# Design review: a minibinder against a Flavobacteriaceae periplasmic binding fold protein

The surface covered by the binder was a stretch of β-sheet bordered by loops and short helices, on a type 1 periplasmic binding fold superfamily protein from Flavobacteriaceae. Its strands presented valines and threonines among charged side chains, and its rim was rich in aspartate.

Target sequence: MKTIKFYAMTVMAIAMLASCSDDDDTPEVVEEEEAITRIVLTFINQADANDTVVLTWDDTNGDEEVDDNEKTVVGEFTANGTYDAEIGLFNEDEDFLDEDILADQAGIDAHFFVYASTLDFTSMMRASDDYTRTDNNKLGVKTVWTAGAAGTGSISIELHHESPNVDDSTGFGTAAGDDTDIDISFNAEIQ

Starting binder, 63 residues: MSLEERVKAEMRGILREIGKILREIREEVLERYPGDDSEEVKKVIGYIYGLENIPNILIREAR

Folding the sequences together gives this model.
Amino acid sequence: MKTIKFYAMTVMAIAMLASCSDDDDTPEVVEEEEAITRIVLTFINQADANDTVVLTWDDTNGDEEVDDNEKTVVGEFTANGTYDAEIGLFNEDEDFLDEDILADQAGIDAHFFVYASTLDFTSMMRASDDYTRTDNNKLGVKTVWTAGAAGTGSISIELHHESPNVDDSTGFGTAAGDDTDIDISFNAEIQ
Amino acid sequence: MSLEERVKAEMRGILREIGKILREIREEVLERYPGDDSEEVKKVIGYIYGLENIPNILIREAR
């Protein structure tokens, strides 16, 4: 009875095409805008703009999973250096952070960055000009990190979506729940 | 539109063009070294990504 199965598959395919309303046959950009395909965290030493650290993830295979081959770390922190850091989030060639998070206060209030590190950062603060949520917590887009003693370790980044409780009492921050848009870690070094 | 607003809009336009050029440079590096996982290529790509972030930061400041 292969013929009956082929008709059923054909009918389902036609029904799916008919279910796509002609009024809405344009691909919805929202589906692409919900996908973060690249993360860039850029650190610049306040005392030496040539001293940079760049943490990058780029989704090269389109599965939205984080692979080690998709992560790059360029540069090393200088011991006792103080770095201005700013995160960038991209959906291919679109600035996802600007378009989907920072576009209005509702987007800012729906998100919270949480950082962590095993390296000796003696100070980590959310910048005074960072974006501020209505609950007075700072979003974590702009941060200031002071490196301490030399060593190797990790830097992790989480982006929480609609966390029921966020707290910026430390610059690293904390958030309740495990509903994250981003959860990624990089190997880094203080020299 | 005031002069200040016009200058800011022109600045944002220039910054978008810089971002496009940086993306084109990255794409050209990837085309010339397809599937190359060497540390040298990864470092170049990482530097270009860091540079691509800067125009977007400045566009937000120029609003």
């Amino acid at each position: 009875m292969k013929t009956i199965k082929f008709y059923a598959m054909t009918v389902m395919a036609i029904a799916m095409l008919a279910s796509c309303s002609d009024d809405d046959d344009t691909p919805e950009v929202v589906e692409e805008e919900e996908a973060i395909t690249r993360i860039v965290l850029t650190f610049i030493n306040q005392a030496d703009a040539n001293d940079t650290v760049v943490l990058t993830w780029d989704d090269t295979n389109g599965d939205e999973e984080v692979d080690d081959n998709e992560k790059t770390v360029v540069g090393e922190f200088t011991a006792n250096g103080t770095y201005d850091a700013e995160i960038g989030l991209f959906n291919e060639d679109e600035d996802f952070l600007d378009e989907d998070i920072l576009a209005d206060q509702a987007g800012i209030d729906a998100h919270f960055f949480v950082y962590a590190s095993t390296l000796d950062f003696t100070s980590m603060m959310r910048a005074s000009d960072d974006y501020t949520r209505t609950d007075n917590n700072k979003l974590g887009v702009k941060t200031v990190w002071t490196a301490g003693a030399a060593g190797t370790g990790s830097i992790s980044i989480e982006l929480h979506h609609e966390s029921p409780n966020v707290d910026d009492s430390t610059g690293f921050g904390t958030a309740a729940g495990d509903d994250t848009d981003i959860d990624i870690s990089f190997n880094a070094e203080i020299q | 539109m005031s002069l200040e607003e016009r200058v800011k809009a022109e600045m944002r336009g220039i910054l978008r063009e810089i971002g496009k050029i940086l993306r084109e440079i990255r794409e050209e590096v990837l085309e010339r070294y397809p599937g190359d996982d060497s540390e040298e290529v990864k470092k170049v790509i990482g530097y270009i990504y860091g540079l691509e972030n800067i125009p977007n930061i400045l566009i937000r400041e120029a609003r």

The binder laid its second helix across the sheet, with its first helix alongside. Every structure and binding outcome described here came from computation, not experiment. Each variant was built from the best design so far, called the parent sequence, and compared with it. All replacements were in the binder.

## The acidic rim and the adjoining sheet

The first variant combined R26Q, N56W and R60G. In the parent sequence, Arg26 sat near the like charge of target Arg38, and Asn56 rested against target Asp95. Arg60 formed salt bridges with target Glu86 and Asp95 and leaned on Asp98. Together the replacements were predicted to destabilize the complex, and no reliable binding pose emerged. Losing an arginine on an acidic patch was a plausible cause, although its effect could not be separated from the others.

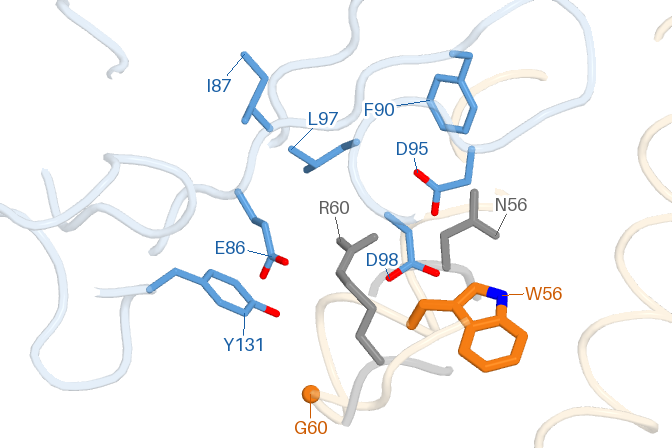
R60G and N56W laid onto the parent pose near target Glu86, Phe90, Asp95 and Asp98, with old side chains gray, new ones orange and target residues blue. Each close-up shows one of several predicted models, with close polar atoms joined by dashes; the description keeps to bonds found in a majority of the models.

Next came K42L, G46Y and I57R, all on the second helix. Lys42 had grazed target Thr72 and Val74, Gly46 had lightly touched those residues along with Val54 and Thr56, and Ile57 had packed against target Glu86. Predicted binding was reduced, and the binder could not be placed with confidence. A tyrosine may have been too bulky where glycine faced the sheet, but the other replacements could also have contributed.

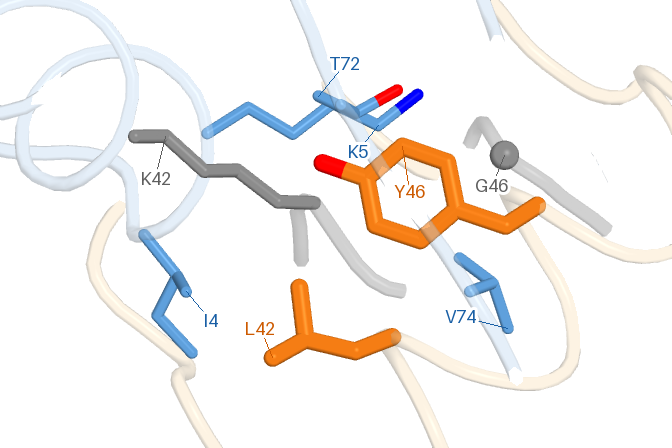
G46Y and K42L, with target residues including Thr72 and Val74.

I54L altered a side chain that only brushed target Ile44. It was predicted to be detrimental to binding, and it left the pose uncertain. Leucine branches differently from isoleucine, so shape may have mattered, but such a light contact did not explain the result.

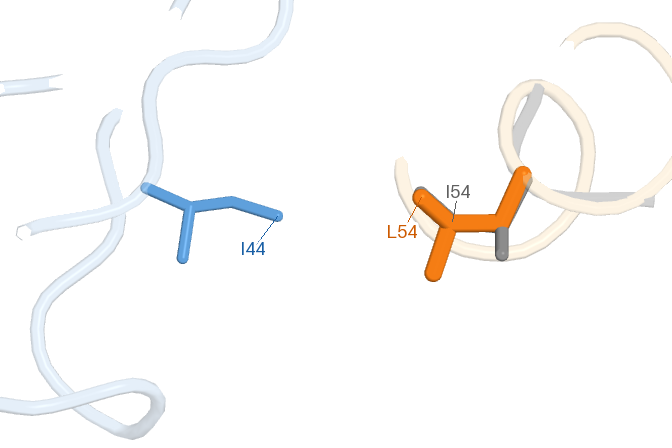
I54L beside target Ile44.

E52D shortened an acidic side chain at the edge of contact with target Arg38. This variant was expected to bind less tightly than the parent sequence, and it gave no dependable pose. Since the charge was preserved, aspartate's shorter reach or weaker preference for helices may have been responsible.

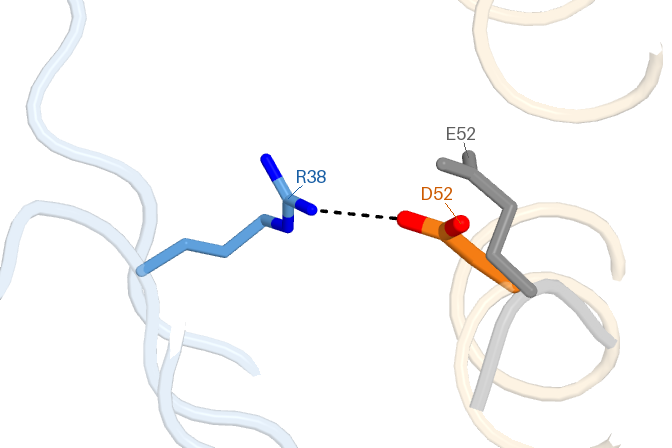
E52D beside target Arg38.

N56A removed the amide that had rested against target Asp95. Against the parent sequence, it was predicted to make a far better binder, and it was carried forward. Ala56 settled against target Phe90. The first helix also gained contacts: Lys20 met target Asp93, Arg23 met target Glu92, and Arg26 formed a salt bridge with target Asp58. A small, nonpolar, helix-favoring residue probably suited the aromatic ring and let the whole binder seat more closely.

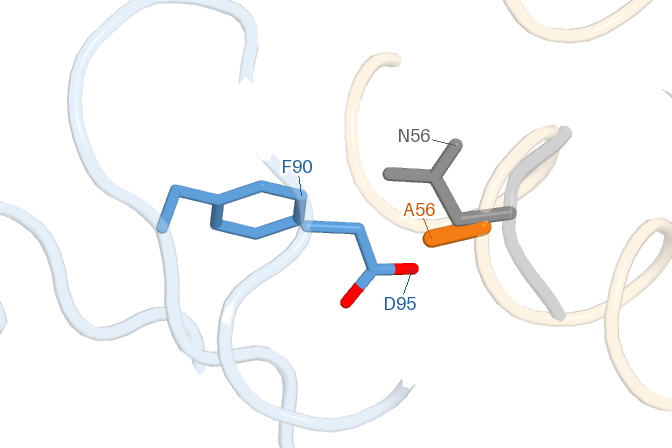
N56A with target Phe90 and Asp95.

## Both ends of the second helix and the neighboring first helix

L30R, G46A and E61A were then applied together. Leu30 had no lasting target contact, and Gly46 skimmed target Val54, Thr72 and Val74. Glu61 formed a salt bridge with target Lys142 while lying near the like charge of Asp129. Computationally, this variant bound much less favorably than the parent sequence. The pose shifted, with Arg30 pairing with target Asp58 and Ala46 pressing on target Thr72. The first-helix contacts gained with N56A disappeared, and binder Glu27 approached target Asp93. That repulsion, the lost Lys142 bridge or the added methyl at position 46 could each have carried a cost.

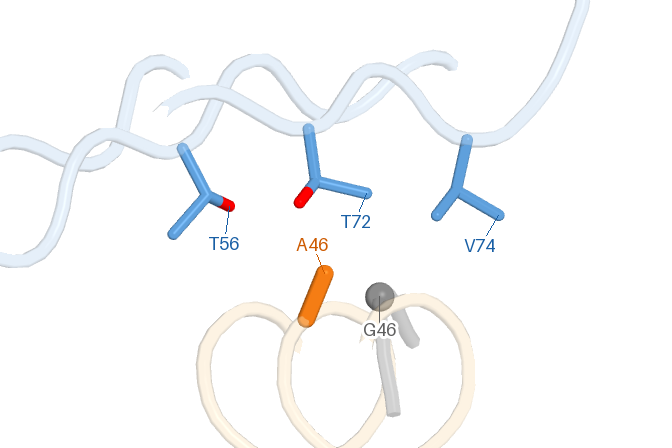
G46A with target Thr56, Thr72 and Val74.

Another variant carried R23M, I57F and R60A. Arg23 had bridged to target Asp93 and touched Glu92, close to the positive Arg38. Ile57 had lain on target Glu86, and Arg60 had engaged target Glu86, Asp95 and Asp98. The combination was modelled as destabilizing the complex. In a shifted pose, Met23 contacted target Phe90 and Asp93, Phe57 contacted target Glu86 and Ile87, and Ala60 scarcely reached the surface. Binder Asn53 traded its hydrogen bonds to target Thr42 and the Glu86 backbone for one to the Val40 backbone. The added packing apparently did not repay the lost polar interactions.

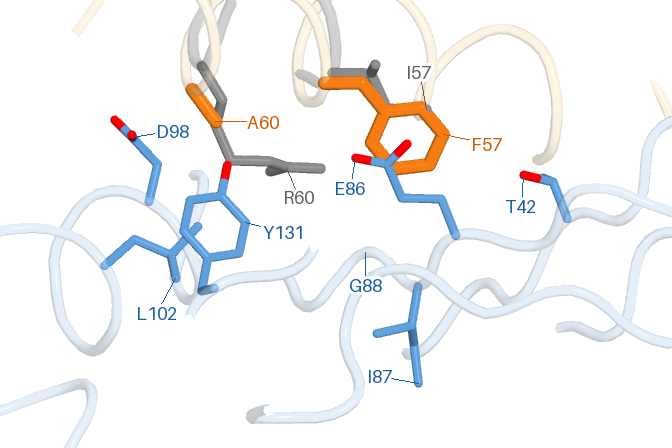
R60A and I57F, with target residues including Glu86, Ile87, Asp98 and Tyr131.

N53D, I57G and R60E changed successive turns of the second helix. Asn53 had packed against target Val40 and hydrogen-bonded to Thr42 and the Glu86 backbone, while Ile57 and Arg60 held their contacts around target Glu86. Computed binding was sharply reduced, with no trustworthy pose. New negative charges facing an acidic surface were probably unfavorable, and glycine may also have loosened the helix.

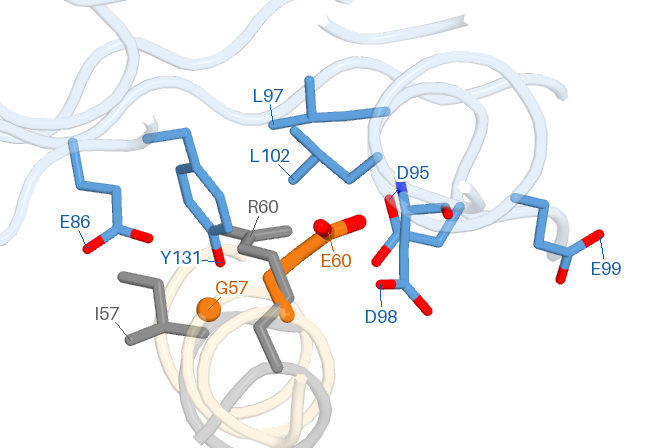
R60E and I57G laid onto the parent pose near target Glu86, Asp95 and Asp98.

G46A was also tried alone, adding a methyl where glycine skimmed target Val54, Thr72 and Val74. For predicted binding it was strongly detrimental. Ala46 packed against target Val74, and binder Arg63 gained a hydrogen bond to the backbone of target Asp98. These gains did not account for the decline. Possibly the helix, as seated in this parent sequence, had too little room above the sheet.

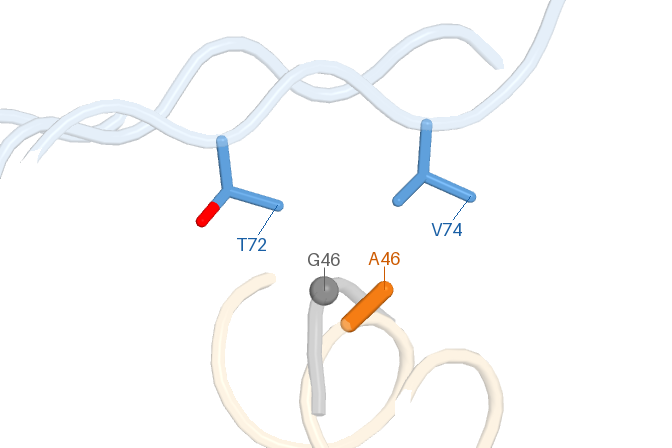
G46A with target Thr72 and Val74.

## Charged positions on the first helix

E28A removed a carboxylate that had no persistent contact with the target. The variant was expected to bind about as tightly as the parent sequence, which was retained. Ala28 also stayed clear of the target, consistent with a position outside the interface.

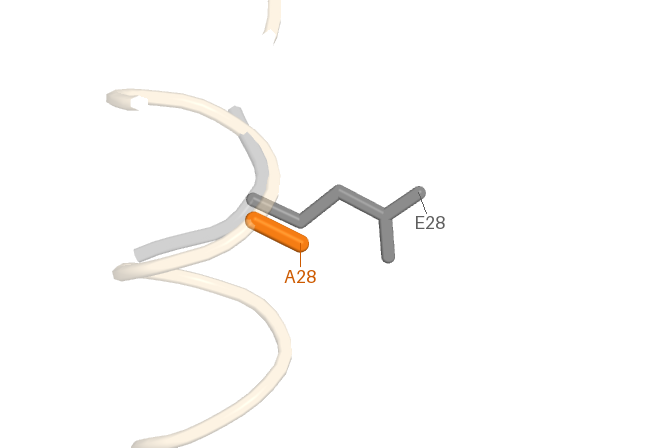
E28A, with no target residue near enough to be drawn.

K20R exchanged one positive side chain for another where Lys20 touched target Asp93. It was predicted to leave binding essentially unchanged and was not kept. Arg20 made the same contact, suggesting that either residue served at this acidic loop.

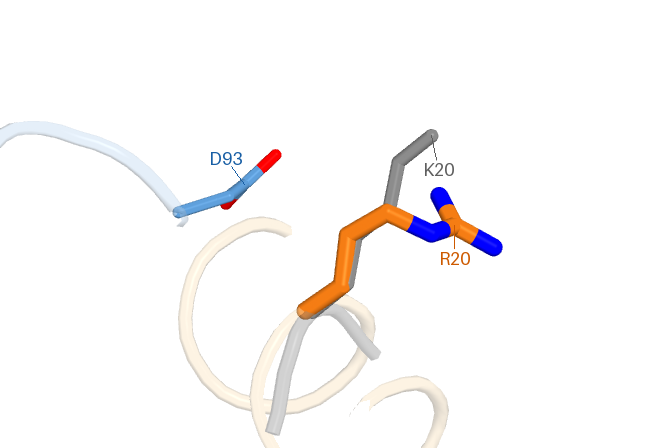
K20R beside target Asp93.

## The sheet-facing side of the second helix

R23E, N53T and I57N replaced the arginine paired with target Asp93, the asparagine bonded to target Thr42 and the Glu86 backbone, and the isoleucine resting on Glu86. In the computation, this binder compared very unfavorably with the parent sequence, and its position on the target was unresolved. Charge reversal beside Asp93 and threonine's inability to reproduce the amide's hydrogen bonds were both reasonable explanations, though neither was isolated.

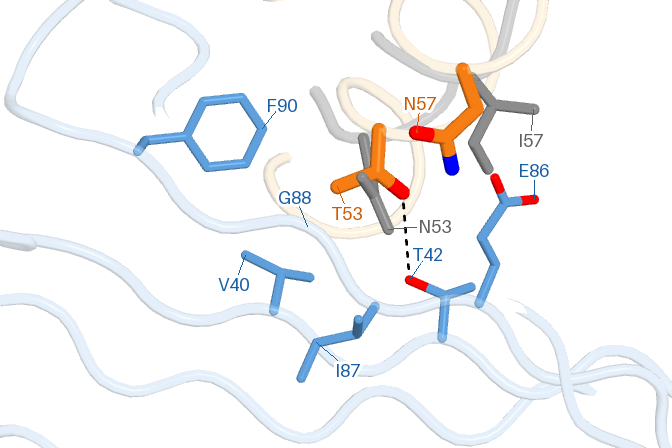
N53T and I57N, with target residues including Val40, Thr42, Glu86 and Phe90.

Y47L, I57L and R60V followed. Tyr47 had lain against target Val74, Ile57 against target Glu86, and Arg60 among the acids of the rim. The set was predicted to destabilize the complex greatly, and no convincing pose was found. Every variant lacking Arg60 had fared worse, which suggested that its salt bridges mattered, although each had carried other replacements too.

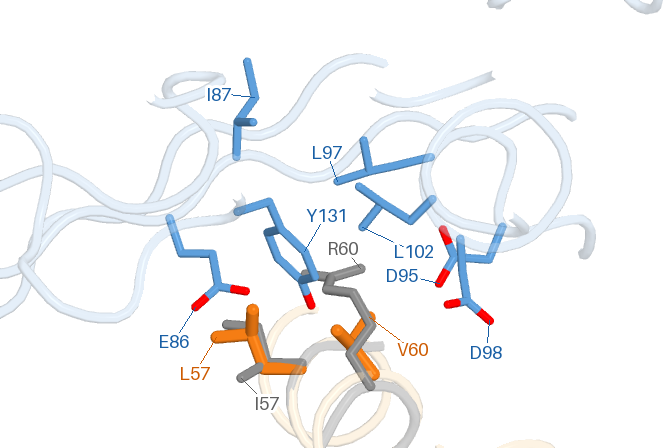
R60V and I57L laid onto the parent pose near target Glu86, Ile87, Asp95 and Asp98.

## The strands around target Asp58 and Thr72

E28A, L30R and P55V all replaced residues without a stable target contact. Predicted binding improved, and this variant became the parent sequence. Arg30 formed a salt bridge with target Asp58 as binder Arg26 lost its own, while Ala28 and Val55 stayed off the target. The pose shifted: Asn53 gained a hydrogen bond to the target Val40 backbone, Ile54 met target Thr42, and Glu61 drew near the like charge of target Glu86. Lys20 and Arg23 stopped packing against target Asp93 and Glu92, respectively.

The new bridge may have helped, as may removing a proline that interrupted the second helix's backbone hydrogen bonding. E28A had been neutral alone, but neither of the other replacements was tested singly.

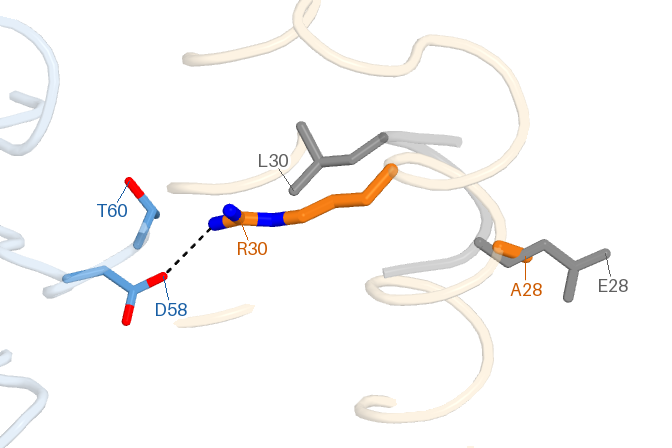
L30R and E28A with target Asp58 and Thr60.

On this parent sequence, G46A replaced a glycine that lightly touched target Val54, Thr56, Thr72 and Val74. It was predicted to be beneficial and was kept. Ala46 nestled against target Thr56 and Thr72. Binder Tyr47 and Tyr49 gave up their packing against target Val74 and Thr56, respectively, and Glu61 came near target Asp129. The same replacement had been very costly earlier, so the shifted pose had probably moved the methyl to a spot between the threonines that could accommodate it.

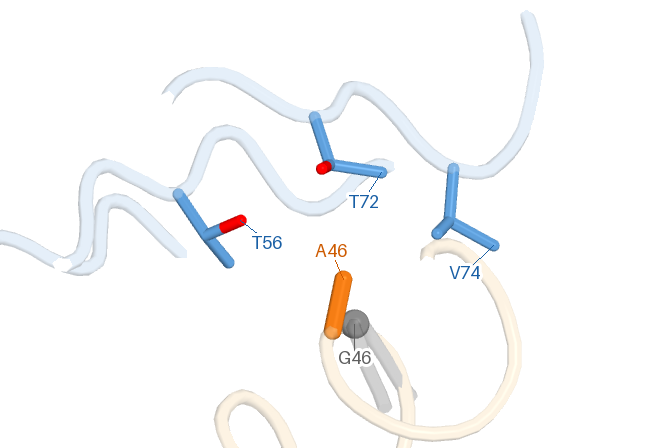
G46A with target Thr56, Thr72 and Val74.

## The whole interface

The best design carried E28A, L30R, G46A, P55V and N56A. It was predicted to bind far better than the starting design, with a confidently modelled interface.

Final sequence: MSLEERVKAEMRGILREIGKILREIREAVRERYPGDDSEEVKKVIAYIYGLENIVAILIREAR

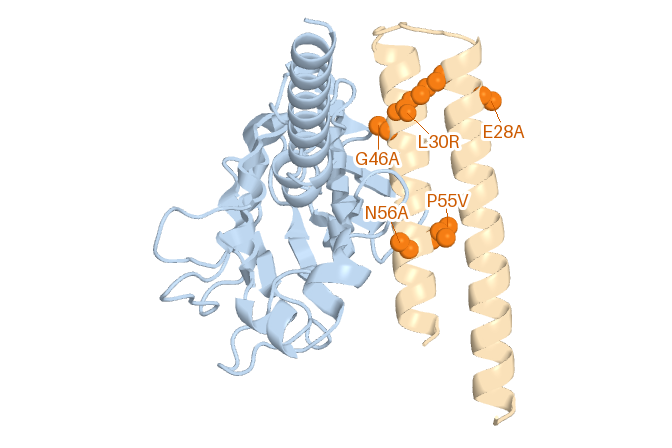
The final complex, with the target pale blue, the binder pale orange and side chains that differ from the start as orange spheres.

The predictions favored a second helix lying close against the sheet. At its center, binder Asn53 supplied an amide that bonded to target Thr42 and the backbones of Val40 and Glu86. Alanine at position 56, against target Phe90, gave the clearest gain from a single replacement. Isoleucines at 54 and 57 supplied packing, and Tyr49 lay against target Arg38 while hydrogen-bonding to Asp58. Position 46 favored a very small residue, with the choice between glycine and alanine apparently depending on the pose.

Around that center, the favored designs met the target's acids with positive charge: Arg23 and Arg26 at Asp93, Arg30 at Asp58, Arg60 at Glu86 and Asp95, and Arg63 at Asp98. Binder Glu61 paired with target Lys142, although it and Glu27 remained near like charges.

The predictions disfavored combinations that removed Arg60, put acids at positions 23, 53 or 60, or placed large aromatics at 46 or 56. Even the conservative I54L and E52D were unfavorable in the starting design. After a shift in pose, however, an earlier verdict on a replacement did not necessarily hold.